Researcher: The target is T02C1.1, an uncharacterized RING finger protein from Caenorhabditis elegans. Its site is mostly helical, mixing nonpolar and charged side chains.

Target sequence: MRDEDFCCAVCLDFFVEPCIIECGHSYCRFCIESHLNINEKCPLCRAHTGNPIRNRQLESLTMSYVSSRNISTEYYERMKSYQKKLLLQNRALVIIWTELNKRPGHSTELCNLVRNVQDEELKSEIMWQVKQQVGVGLEHTGDLQEENVTIRLKNSSSQQ

Starting 68-residue minibinder: MAEVKRELGEYIQRVLDSGGSLRQGGFMLFNAFRYDLPPDVADAAERASERDDGERVFAILQEFVASN

A model of the two together, with the target as the first chain:
């Protein structure tokens, strides 16, 4: 077995919580969820992704392989890092989505949320996702202006 | 665990106050709290999500917050 057999094509590192999509390719949950905020097509073959589904067997095999390589500590630390980033991103998305539902075109909560994020990598990811959803630059504004923005979520149903 | 229920309860109320769909809210809330939930709750919500049943996901999270 080779390391490459257990690596995500997006992050180029061992699978963390791999998910399989309709075309049969698998990616880390963090990688495919972040990608789906941009593009609903597979990163490798461009087929329609559908809903990513947890690939429990690949997860188990990857964890066994990682253990056999004696790198479990580094793997778990990276897994916790991905989980923390996902929770923060997804909590921000709830705030954004609920504000947009209440008052389309008013995004003060979104601006405040982004300004208060301390992890610069996470802040950049959130700002990029927000720019794709709402079409505004967050770096230099206290407010966001919403046009016809509907946040599209790829978990099971992205059409809203 | 009490802190998770408090935070999730606040997010649930935010969804309810927003007028957004409970189906979409269910998917989003699960994604936002996935790793903070007890294993049995997370597994139930995951199974409902895999069936595309976001309203059931929402209900599972409400029941968790209301439980002792």
């Amino acid at each position: 077995m080779r390391d490459e057999d257990f690596c995500c094509a997006v992050c180029l590192d061992f699978f963390v919580e791999p998910c399989i999509i309709e075309c049969g390719h698998s990616y880390c949950r963090f990688c495919i969820e972040s990608h789906l905020n941009i593009n609903e097509k597979c990163p490798l073959c461009r087929a329609h992704t559908g809903n990513p589904i947890r690939n429990r067997q690949l997860e188990s095999l990857t964890m066994s392989y990682v253990s056999s390589r004696n790198i479990s500590t580094e793997y778990y630390e990276r897994m916790k890092s991905y989980q923390k980033k996902l929770l923060l991103q997804n909590r921000a998305l709830v705030i954004i989505w609920t504000e947009l539902n209440k008052r389309p075109g008013h995004s003060t909560e979104l601006c405040n949320l982004v300004r208060n994020v301390q992890d610069e990598e996470l802040k950049s990811e959130i700002m990029w996702q927000v720019k794709q959803q709402v079409g505004v630059g967050l770096e230099h504004t206290g407010d966001l202006q919403e046009e016809n923005v509907t946040i599209r979520l790829k978990n099971s149903s992205s059409q809203q | 665990m009490a802190e998770v229920k408090r935070e999730l309860g606040e997010y649930i109320q935010r969804v309810l106050d927003s007028g957004g769909s409970l189906r979409q809210g269910g998917f989003m809330l699960f994604n936002a709290f996935r790793y903070d939930l007890p294993p049995d709750v997370a597994d139930a919500a995951e199974r409902a999500s895999e069936r595309d049943d976001g309203e059931r996901v929402f209900a599972i999270l409400q029941e968790f917050v209301a439980s002792n």

Modeller: All structures and changes in binding here are computed, not measured. Mutations are in the binder, their contact partners are in the target, and the baseline is the best design so far.

Researcher: Binder Phe33, in helix 2, rests against target Arg91. Is the F33D variant a weaker or stronger partner?

Modeller: Far weaker, by prediction. The binder sits differently, with Asp33 only grazing Asn39. Losing the aromatic ring probably removes support for the original placement.

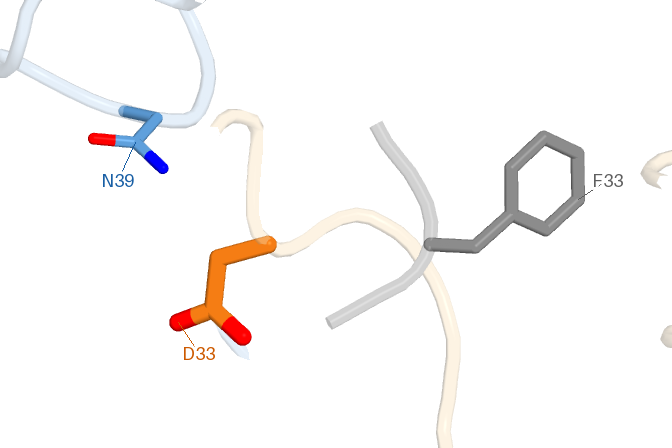
F33D near target Asn39, with the old binder overlaid on the new pose: old side chain gray, new orange, target residues blue. Dashes in these pictures mark polar contacts in a single prediction; the discussion ignores those that don't recur across predictions.

Researcher: Binder Asp52, in a loop, has no lasting contact. Does D52N outperform the baseline?

Modeller: It does, slightly, in the predictions, and becomes the baseline. Asn52 just brushes Asn51, which hardly explains the gain.

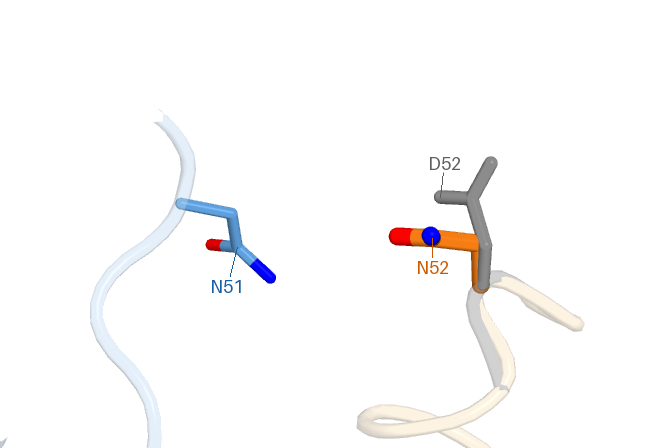
D52N near target Asn51, with the old binder overlaid on the new pose.

Researcher: Binder Tyr11, in helix 1, lies against Arg91 and Val94. What does Y11F do to complex formation?

Modeller: It is predicted to leave it about unchanged, so Tyr11 stays. Phe11 keeps both partners and adds Ile95, suggesting the hydroxyl contributes little.

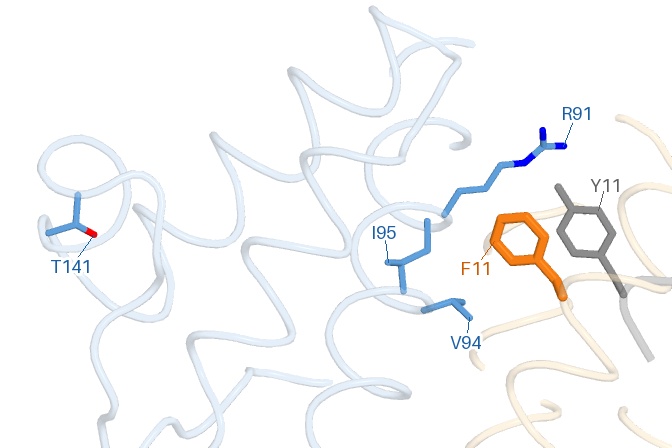
Y11F with target Arg91, Val94 and Ile95.

Researcher: Assume F33W and E50L are introduced, replacing the ring on Arg91 and a helix 3 salt bridge to Arg56. Is binding predicted to drop?

Modeller: No, it's predicted to rise, and both mutations carry forward. Trp33 still meets Arg91, Leu50 grazes Ile53, and binder Glu7 loses its salt bridge to Arg91. A broader ring may suit arginine's flat, charged end, though this pair cannot assign credit.

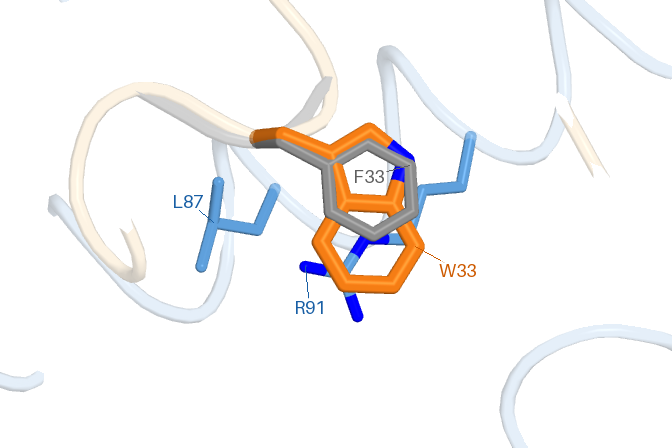
F33W with target Leu87 and Arg91, the old binder overlaid on the new pose.

Researcher: Binder Tyr11 and Trp33 both touch Arg91. Does Y11F with W33F make a weaker or stronger partner?

Modeller: Much weaker, as modelled. Both new rings reach Arg91, and binder Glu7 regains its salt bridge. Since Y11F alone changes little earlier, suspicion falls on losing tryptophan.

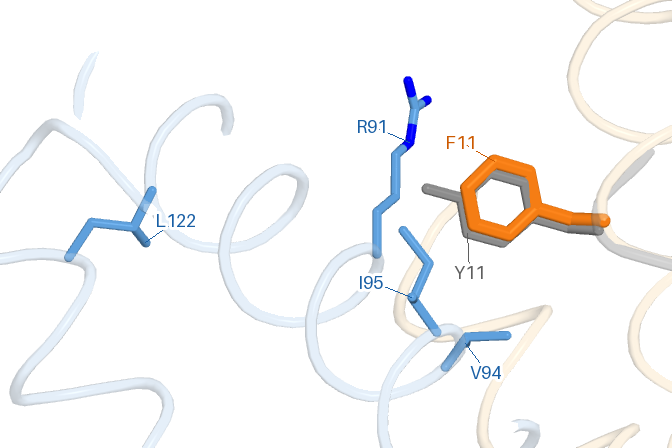
Y11F with target Arg91, Val94, Ile95 and Leu122.

Researcher: Binder Arg23, in helix 2, skims Gln160. Does combining R23K with Y11F and W33F outperform the baseline?

Modeller: No, it is predicted to underperform by a wide margin. Lys23 finds no stable partner, and both phenylalanines keep the contacts just described. Swapping one positive side chain for another apparently offers no rescue.

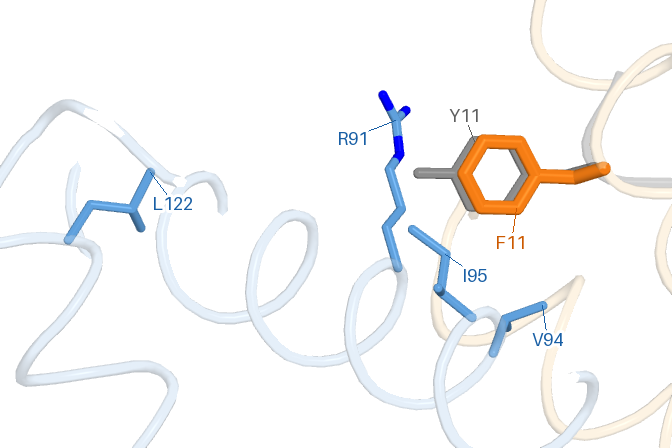
Y11F beside target Arg91, Val94 and Ile95.

Researcher: In binder helix 2, Met28 contacts Leu93, Val94 and Trp97, and Asn31 makes a backbone hydrogen bond with Asn90. Binder loop residue Arg34 sits near the like-charged Arg29. Predict the outcome of M28A, N31D and R34M.

Modeller: Complex formation is predicted to be roughly unaffected, so the baseline stands. Ala28 only grazes Val94 and Leu153, Asp31 keeps Asn90 and adds a salt bridge to Lys154, and Met34 leans on Arg29. Better charge pairing may offset lost packing.

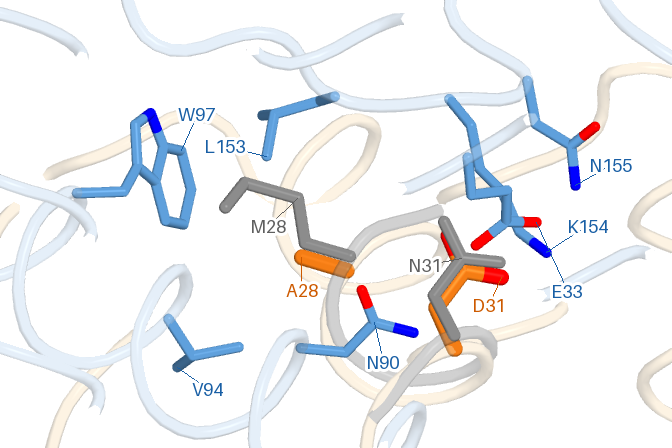
N31D and M28A with target Asn90, Val94, Trp97, Leu153 and Lys154.

Researcher: Binder Ser18, in helix 1, touches Thr98. With S18H, is binding predicted to drop?

Modeller: Yes, predicted to drop. His18 meets Asn101 and Lys102 instead, while binder Tyr11, Arg14 and Tyr35 lose contact with Arg91, Ile95 and Leu86, respectively. The bulkier side chain may nudge the binder out of its close fit.

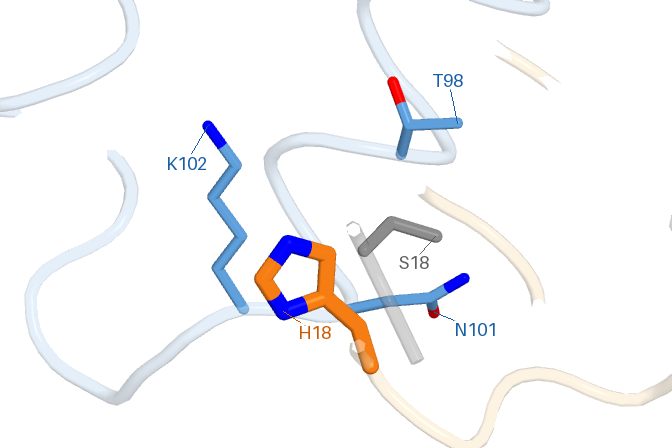
S18H with target Thr98, Asn101 and Lys102.

Researcher: Take W33F alone, shrinking the ring against Arg91. Weaker or stronger?

Modeller: Far weaker, it appears from the predictions, although Phe33 still touches Arg91 and binder Glu7 recovers its salt bridge. This isolates tryptophan's value in this baseline, plausibly its larger face for packing and cation–pi attraction.

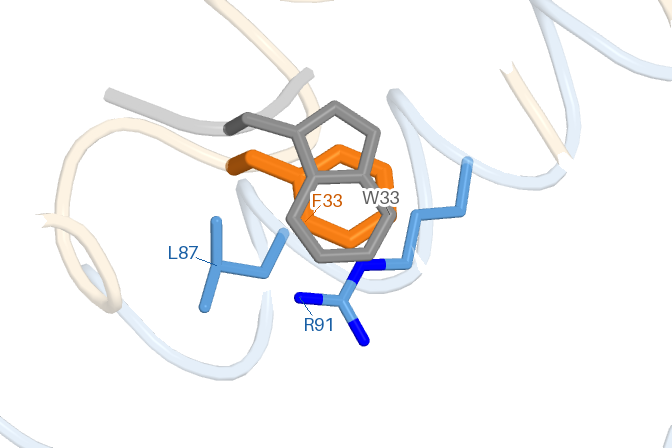
W33F with target Leu87 and Arg91.

Researcher: Binder Asn31 contacts Asn90, and Leu50 brushes Ile53. Is it correct that N31R with L50E outperforms the baseline?

Modeller: No, predicted performance is on par, and the pair is not kept. Arg31 preserves the backbone hydrogen bond, which needs no particular side chain. Glu50 restores the salt bridge to Arg56, without net benefit.

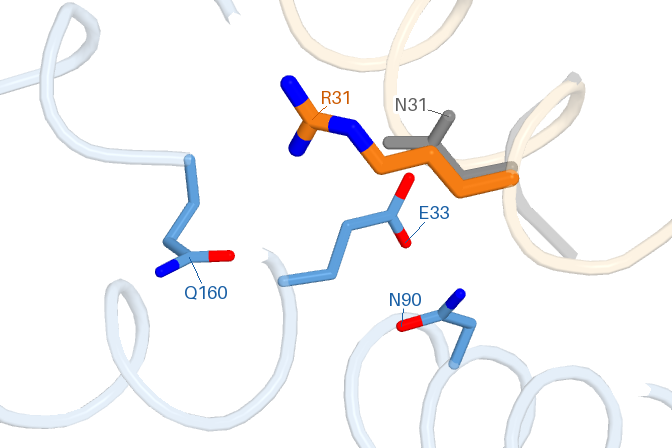
N31R with target Glu33, Asn90 and Gln160.

Researcher: Binder Met28 spans Leu93, Val94 and Trp97, Asn31 meets Asn90, and loop residue Asp36 forms a salt bridge with Arg91. Predict the outcome of M28L, N31R and D36Q.

Modeller: Complex formation is predicted to be slightly favoured, and all three enter the baseline. Leu28 keeps only Trp97, Arg31 rests on Asn90 without the backbone bond, and Gln36 hydrogen-bonds to Arg91. These contacts don't explain the gain.

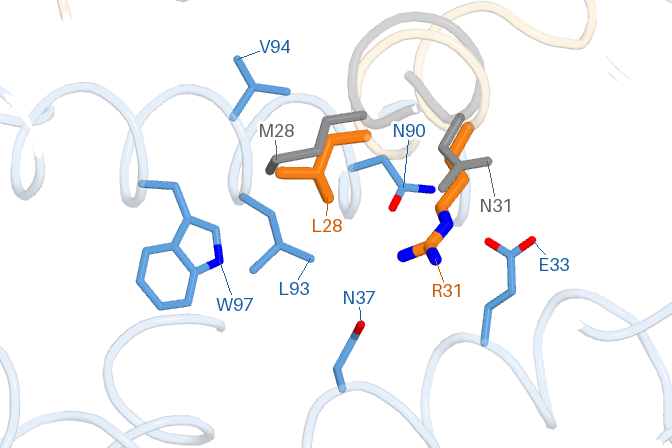
M28L and N31R with target Asn90, Leu93, Val94 and Trp97.

Researcher: Here binder Tyr11 covers Arg91, Val94 and Ile95, and Trp33 still meets Arg91. Assume Y11F and W33F again. Is binding predicted to drop?

Modeller: Yes, a slight drop is predicted. The rings keep their partners, but binder Ala32 loses its backbone hydrogen bond to Arg91. The milder penalty suggests this baseline depends less on tryptophan.

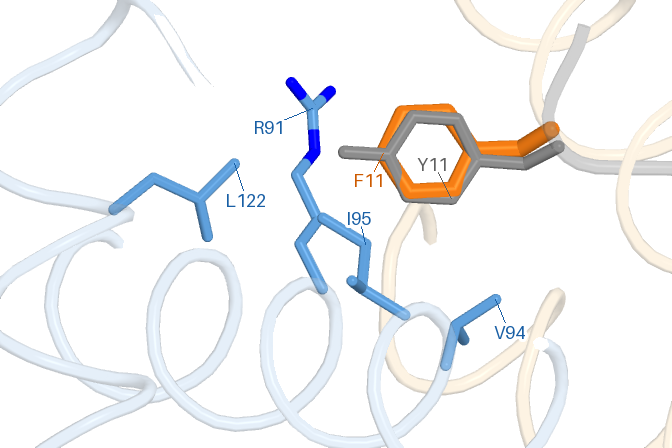
Y11F among target Arg91, Val94, Ile95 and Leu122.

Researcher: Binder Leu50 lightly touches Pro52 and Ile53. Does L50E, together with Y11F on the Val94 patch, give a weaker or stronger partner?

Modeller: Slightly weaker, as computed. Phe11 retains tyrosine's contacts, Glu50 lies against Ile53, and binder Glu46 gains a salt bridge to Arg29. Nothing there clearly accounts for the decline.

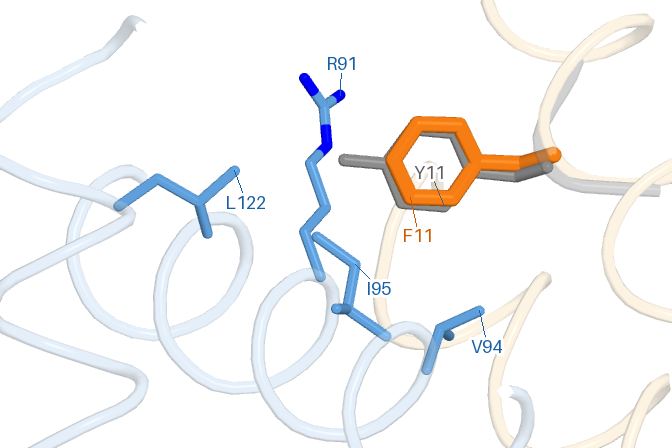
Y11F near target Arg91, Val94 and Ile95.

Researcher: Binder Gln36 hydrogen-bonds to Arg91, which Tyr11 also touches. Does Y11F with Q36L outperform the baseline?

Modeller: No, it is predicted to be on par, so the baseline holds. Phe11 keeps Val94 and Ile95 but loses Arg91, and Leu36 settles against Leu87. New nonpolar contact may compensate for the lost hydrogen bond.

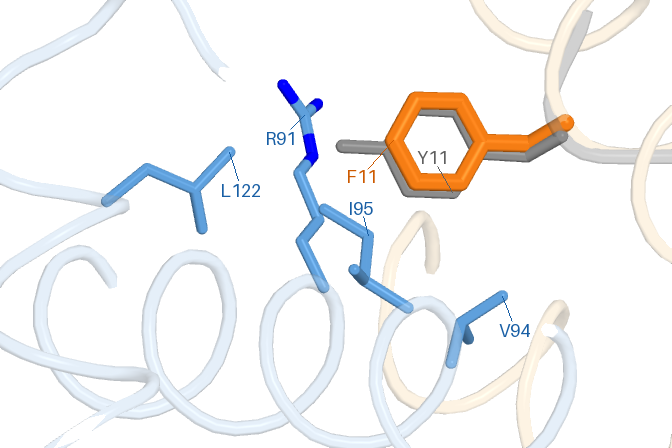
Y11F alongside target Arg91, Val94, Ile95 and Leu122.

Researcher: Binder Leu28 meets Trp97, Trp33 meets Arg91, and Leu50 skims Pro52 and Ile53. What do L28M, W33F and L50E do to complex formation?

Modeller: They are predicted to leave it about the same, and are not adopted. Met28 adds Leu93 and Val94, Phe33 stays on Arg91, and Glu50 pairs with Arg56. Binder Glu46 also pairs with Arg29. Together these contacts may make up for the smaller ring.

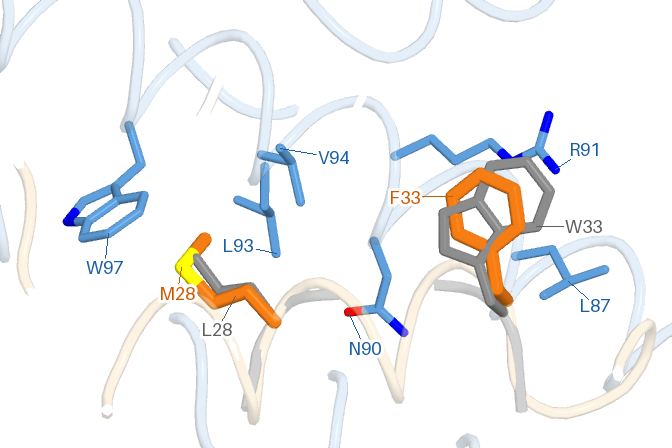
L28M and W33F with target Arg91, Leu93, Val94 and Trp97.

Researcher: Assume only L28M, replacing the leucine against Trp97. Is binding predicted to drop?

Modeller: No, predicted to stay level, and Leu28 remains. Met28 reaches Leu93 and Val94 as well, and binder Arg31 gains the backbone bond to Asn90. Either nonpolar side chain seems adequate.

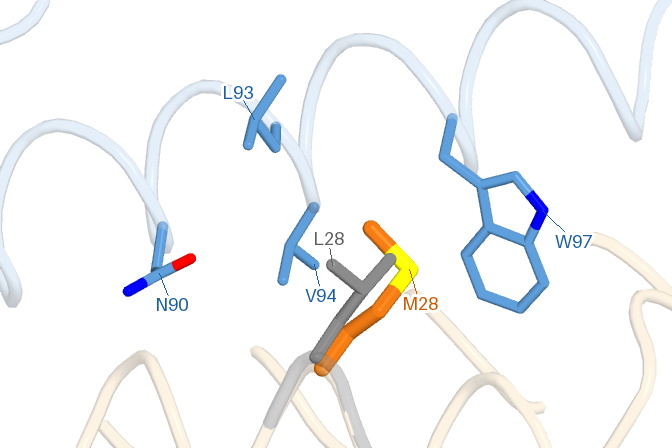
L28M with target Asn90, Leu93, Val94 and Trp97.

Researcher: Binder Arg34 lies against Arg29 and forms a salt bridge with target Glu33. Binder Trp33 covers Arg91, and Leu50 grazes Pro52 and Ile53. Is the W33E, R34D and L50S variant weaker or stronger?

Modeller: Far weaker, by prediction. No reliable placement emerges, so new contacts can't be described. An acid replacing the ring echoes F33D, but the three mutations can't be separated.

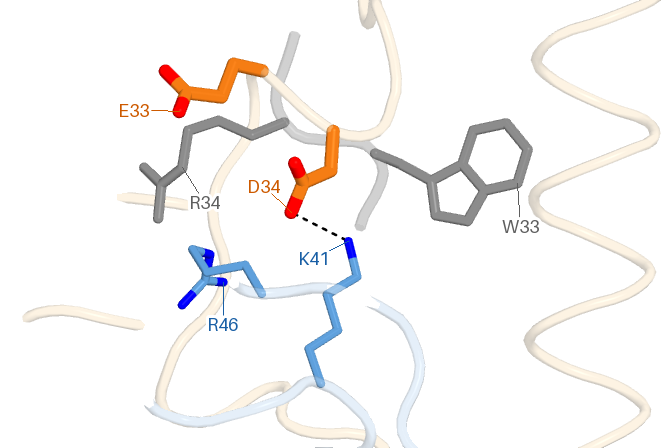
R34D and W33E with target Lys41 and Arg46, the old binder overlaid on the new pose.

Researcher: Which design is best overall?

Modeller: The one carrying M28L, N31R, F33W, D36Q, E50L and D52N. It is predicted to bind far better than the start, with a confidently modelled interface.

Final sequence: MAEVKRELGEYIQRVLDSGGSLRQGGFLLFRAWRYQLPPDVADAAERASLRNDGERVFAILQEFVASN

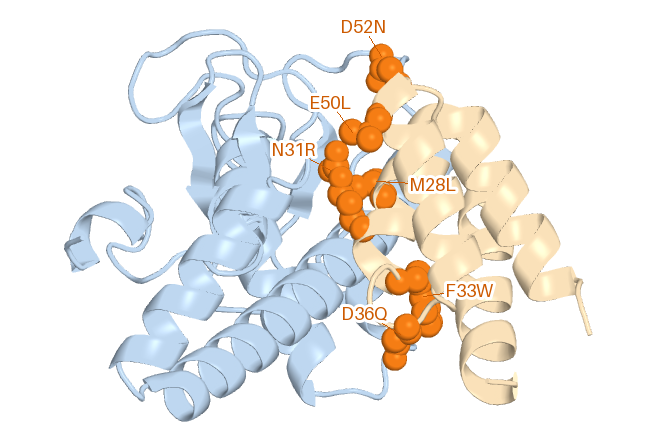
The final complex, target pale blue and binder pale orange, with side chains that differ from the start as orange spheres.

Researcher: What does this target want from a binder?

Modeller: The predictions favour packing along the target helix from Asn90 to Thr98, especially around Arg91. Binder position 33 does best with an aromatic ring, most dependably tryptophan; designs reverting to phenylalanine range from level to far worse, depending on the other residues. Position 11 takes tyrosine, with no gain from phenylalanine, and position 28 takes leucine or methionine against target Trp97. Positions 31 and 36 seem more tolerant, though they change only in combinations.

Binder Arg14 pairs with target Glu99, Leu29 and Ala32 add close packing, and Tyr35 hydrogen-bonds to target Glu17, but alternatives there are untested. The predictions argue against acids at position 33 and histidine in place of the small Ser18. They also caution against chasing salt bridges, since several designs gain one with no rise in predicted binding.